Designing a nanobody against a phage head morphogenesis domain

Binding a surface crowded with opposite charges is an awkward chemical problem. Each charged group gives up some of its water when a binder covers it, and a side chain that complements one residue may repel the next. The phage head morphogenesis domain-containing protein from Candidatus Jettenia sp. AMX1 presents just such a site.

Target sequence: MADKEHKKYIQKLYKFFMENKDDRPYWQWIAIVDPSTCTQCKVLDGKVFYYNDPIWQKHLPPIHKGCRCRFRAYDHEDIKEKRLCVSKGEHYV

Starting nanobody: QVQLVESGGGLVQVGGSLRLSCVVSGSINDLYEIGWYRQAPGKRREMVADIESDGSTEYAGSVKGRFTISRDNAKKTSYLQMNNVKPEDTGVYYCRLPYKKTYWGQGTQVTVSS

Residues are numbered sequentially along each chain, with no antibody numbering scheme. All structures and binding effects here come from computation rather than measurement.

The target displays R70 and R72 on a strand, R24 and D75 in loops, and E77, D78, E81 and K82 in a helical stretch. Y9, K12 and F16 form another helical patch. The nanobody meets them through its binding loops, CDR1 to CDR3. Each round makes one or more swaps in the current lead, the best design so far.

The first round, L31Y/D50Y, comes out behind in the prediction. The binder's L31, in CDR1, rests against the target's K12 and F16, while D50, in CDR2, forms a salt bridge with R72. With both tyrosines, the model cannot place the nanobody reliably. Added bulk or lost charge could be responsible.

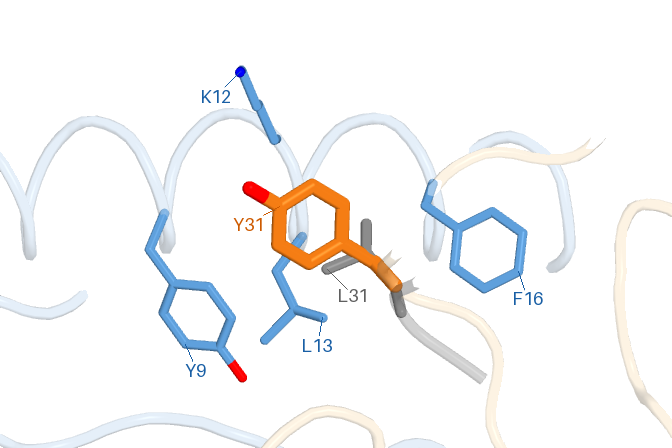
L31Y near the target's Y9, K12, L13 and F16, with the old side chain gray, the new one orange and target residues blue. Here and below, any dashes link polar atoms that lie close in one sampled model; the text follows the consensus of the predictions, so the two can differ.

P98D, in CDR3, also falls behind. The proline lies against the target's R24, so an aspartate might seem a natural partner, yet no dependable binding arrangement emerges. The contacts do not explain why.

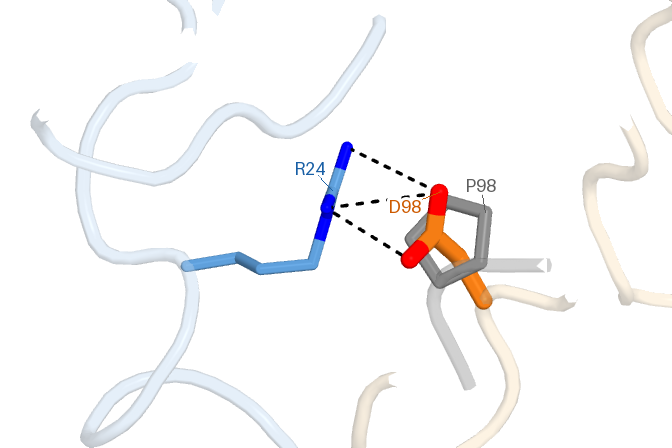
P98D beside the target's R24.

P98A comes out ahead and becomes the current lead. Alanine only grazes R24, but the binder's K100 now leans on the target's F16, and its T102 hydrogen-bonds to R24 and D75. A small, uncharged residue without proline's ring may let CDR3 settle more comfortably.

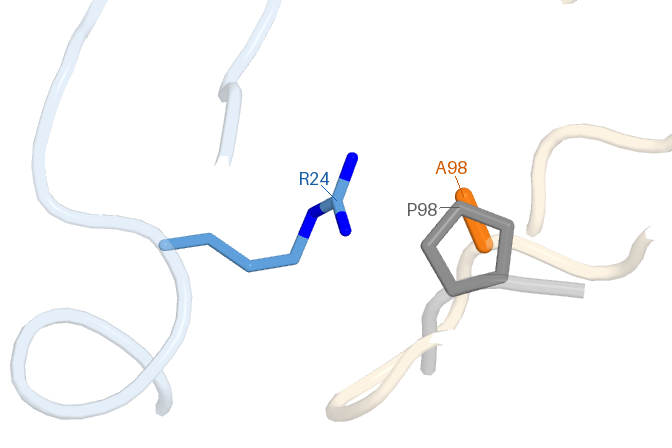
P98A beside the target's R24.

With R96Y, the prediction drops far behind. This CDR3 arginine forms a salt bridge with the target's D78, despite sitting near the positive R24. Tyrosine cannot supply that charge, which may be why the complex becomes uncertain.

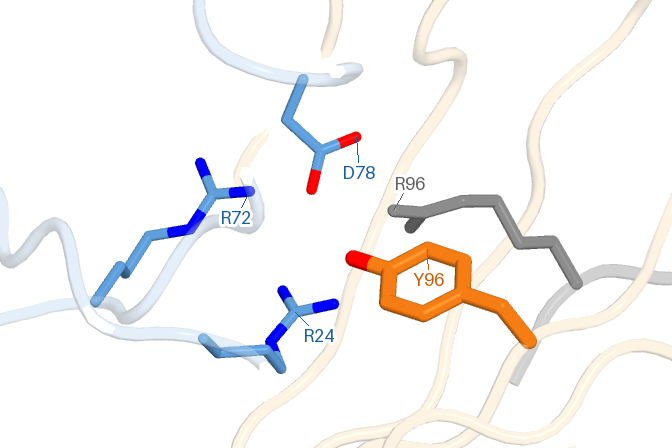
R96Y with the target's R24, R72 and D78.

T102Q lands far behind as well, with no trustworthy placement. Threonine's short side chain suits a position that hydrogen-bonds to the target's R24 and D75. Glutamine is polar too, but is perhaps too long and flexible to fit there.

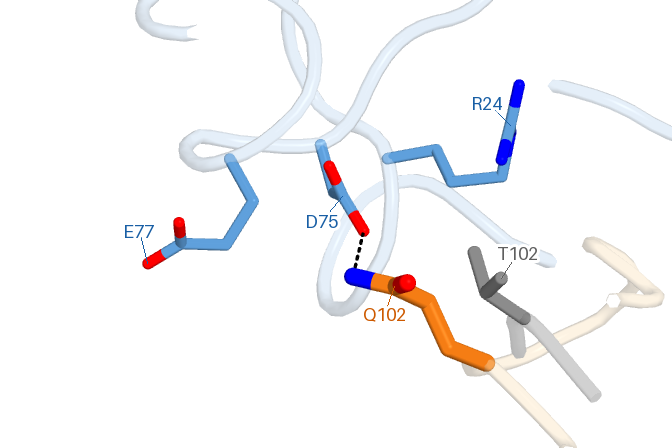
T102Q with the target's R24, D75 and E77.

D54N/K101G moves ahead, and both swaps are kept. In CDR2, D54 touches the target's Y9 and pairs with R70, whereas asparagine hardly reaches either. Position 101 only brushes the target's D23, before and after. The binder's S53 loses its hydrogen bond to Y9, while D50 gains a salt bridge to K82. That new pairing may help, but neither swap can be credited alone.

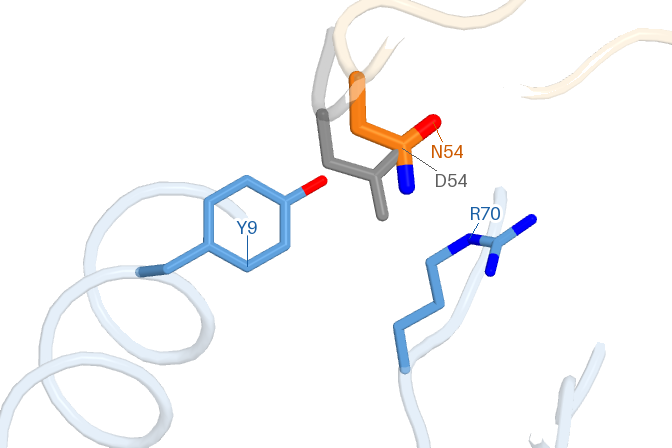
D54N with the target's Y9 and R70.

Next, E52L/Y99H comes out far behind. Leucine still lies against the target's R72 but gives up glutamate's salt bridges to R70 and R72. Histidine, in CDR3, keeps tyrosine's contact with F16 and its backbone hydrogen bond to N20. The S53 bond to Y9 returns, but the binder's links from M47 to E81, E58 to K82 and R96 to D75 disappear. Losing the charge at 52 is the likelier cause.

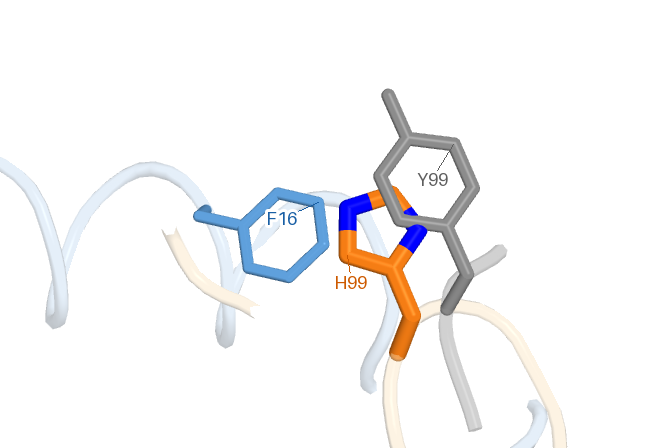
Y99H beside the target's F16.

E33K/S56T leaves the design far behind, without a credible docking position. E33, in CDR1, touches and pairs with the target's R72, and S56, in CDR2, hydrogen-bonds to R70. Threonine retains a hydroxyl, but lysine reverses the charge facing an arginine, making repulsion the natural suspect.

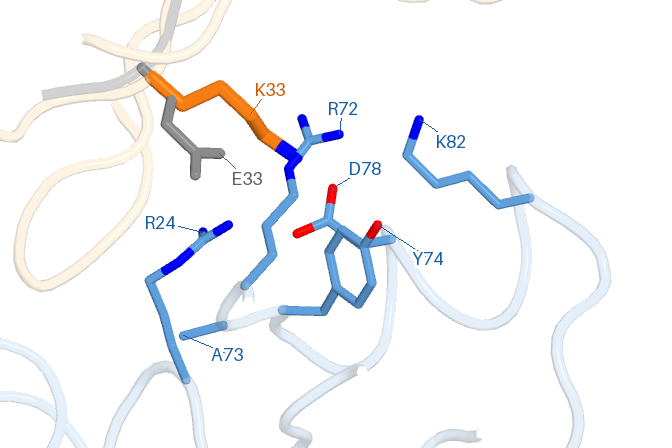
E33K, laid onto the earlier design's pose, with the target's R24, R72, A73, Y74, D78 and K82.

The prediction puts N29S/E58W ahead, making it the current lead. In CDR1, position 29 goes from skimming the target's F16 to having no lasting contact. In CDR2, position 58 trades salt bridges with R72 and K82 for a tryptophan resting against K82. The binder's E33 loses its close packing with R72, and D50 now sits near the like-charged D78. An aromatic ring can suit lysine's long hydrocarbon stem, but these contacts do not clearly explain the gain or assign it to one swap.

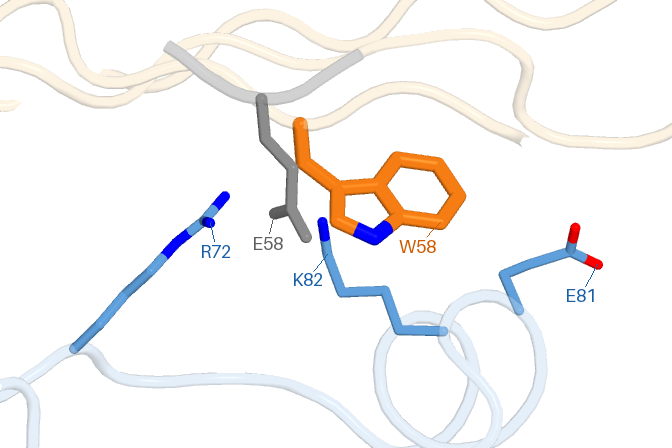
E58W with the target's R72, E81 and K82.

S56T/Y99W comes out about level, so the lead stays. Threonine preserves the hydrogen bond to the target's R70, and tryptophan covers F16 as tyrosine does. The apparent tolerance of T56 points further toward E33K as the trouble in their shared round.

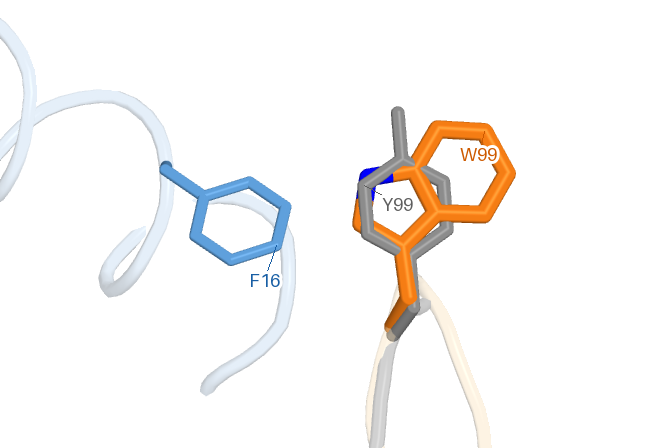
Y99W beside the target's F16.

D50T finishes far behind. The aspartate's salt bridges to the target's R72 and K82 give way to a hydrogen bond with K82, and the binder's M47 loses its backbone bond to E81. CDR3 gains polar contacts with the target's E19, N20 and D23, without making up the difference. Negative charge at 50 appears worth having, even near D78.

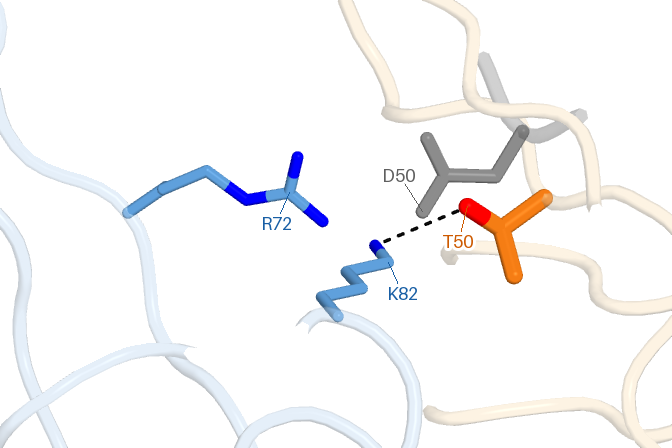
D50T with the target's R72 and K82.

W58D/Y99W roughly ties with the current lead and is not kept. Aspartate replaces the ring contact on the target's K82 with a salt bridge, while W99 stays against F16. The binder's E33 nestles against R72 again, and D50 is no longer close to D78. K82 seems to accept either an aromatic or an acidic neighbor.

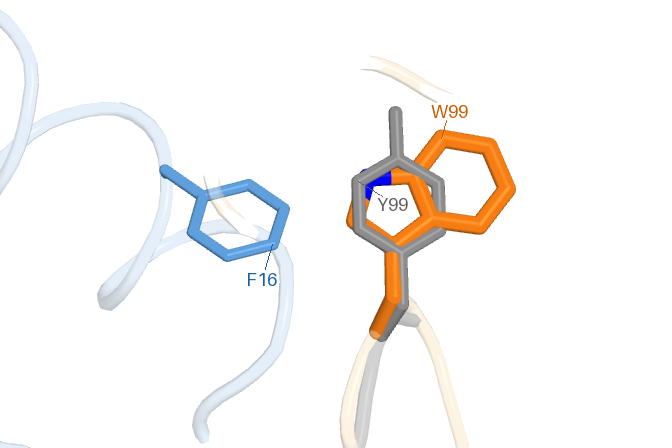
Y99W with the target's F16.

For L31S/D50A, the result is far behind, and the nanobody's position is unresolved. Serine offers little of leucine's greasy surface to the target's K12 and F16, and alanine cannot pair with R72 or K82. Since neutralizing D50 is costly by itself, this says little about position 31.

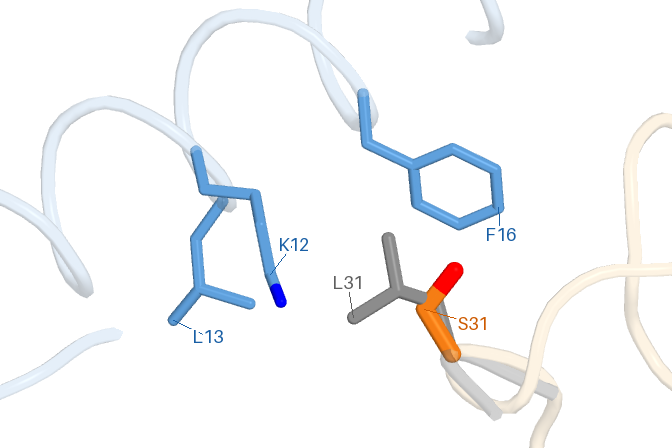
L31S, laid onto the earlier design's pose, with the target's K12, L13 and F16.

D50V/Y99E also trails by a wide margin, yielding no convincing complex. Valine removes the same charge facing the target's R72 and K82, while glutamate puts a charge where an aromatic ring meets F16. Both changes could hurt.

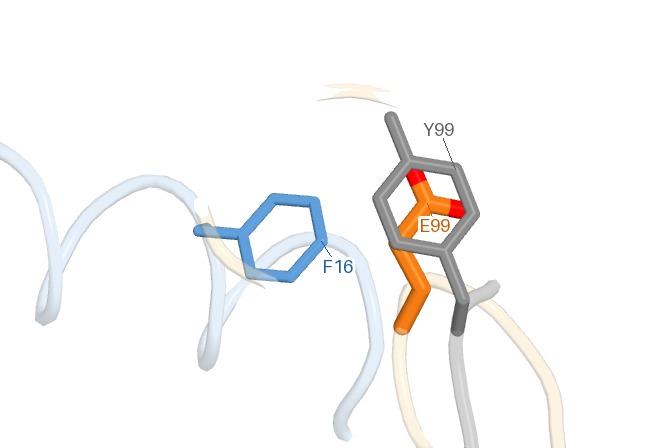
Y99E beside the target's F16.

R96P/G101D falls far behind, again with no reliable placement. Proline removes the salt bridges to the target's D75 and D78 and constrains the backbone. Aspartate replaces a glycine that lightly touches N20 and the acidic D23. Lost attraction, new repulsion or a reshaped CDR3 could each contribute.

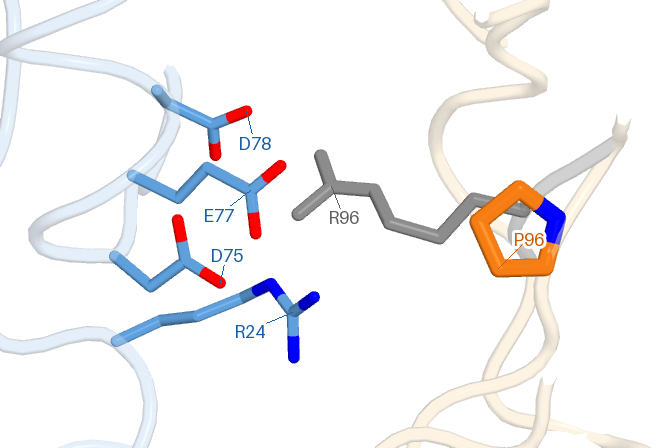
R96P, laid onto the earlier design's pose, with the target's R24, D75, E77 and D78.

R96K comes out essentially even, leaving the lead unchanged. Lysine remains near the target's R24, keeps the salt bridges to D75 and D78 and adds one to E77, while the binder's T102 gains a hydrogen bond to D23. Set beside tyrosine and proline, it suggests that positive charge is what matters here.

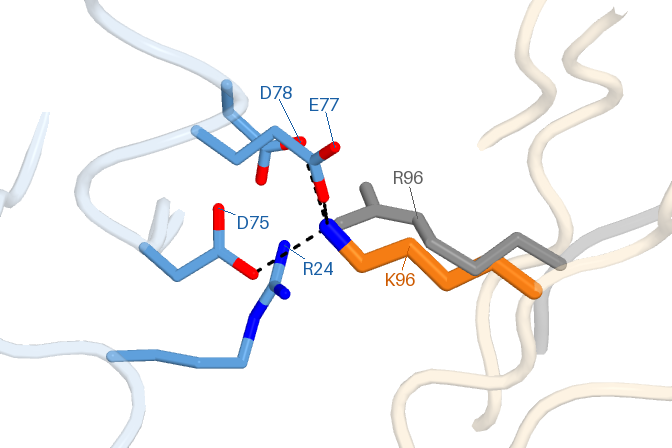
R96K with the target's R24, D75, E77 and D78.

The best design overall carries N29S/D54N/E58W/P98A/K101G. It comes out far ahead of the start in the prediction, with a moderately confident interface.

Final nanobody: QVQLVESGGGLVQVGGSLRLSCVVSGSISDLYEIGWYRQAPGKRREMVADIESNGSTWYAGSVKGRFTISRDNAKKTSYLQMNNVKPEDTGVYYCRLAYKGTYWGQGTQVTVSS

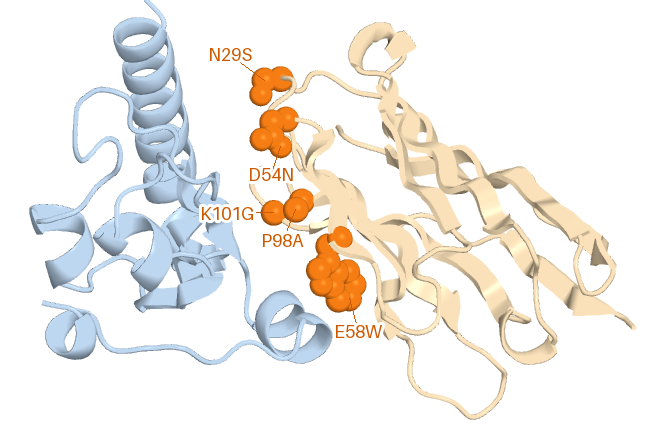
The final complex, with the target pale blue, the binder pale orange and side chains that differ from the start as orange spheres.

The predictions favor an acidic cluster at binder positions 33, 50 and 52, facing the target's R70, R72 and K82, with the clearest evidence for D50. They also favor arginine or lysine at 96, facing D75 and D78. Around these charges, the best design places L31, Y99 and K100 against F16, and framework residues Y37, R45 and M47 along E77, E81 and K82.

There appears to be room for serine or threonine at 56, tryptophan or aspartate at 58, and tyrosine or tryptophan at 99. Alanine is preferred at 98, and threonine over glutamine at 102. The changes to avoid, on these predictions, are neutralizing or reversing the acidic cluster, removing the positive charge at 96, and putting aspartate at 98.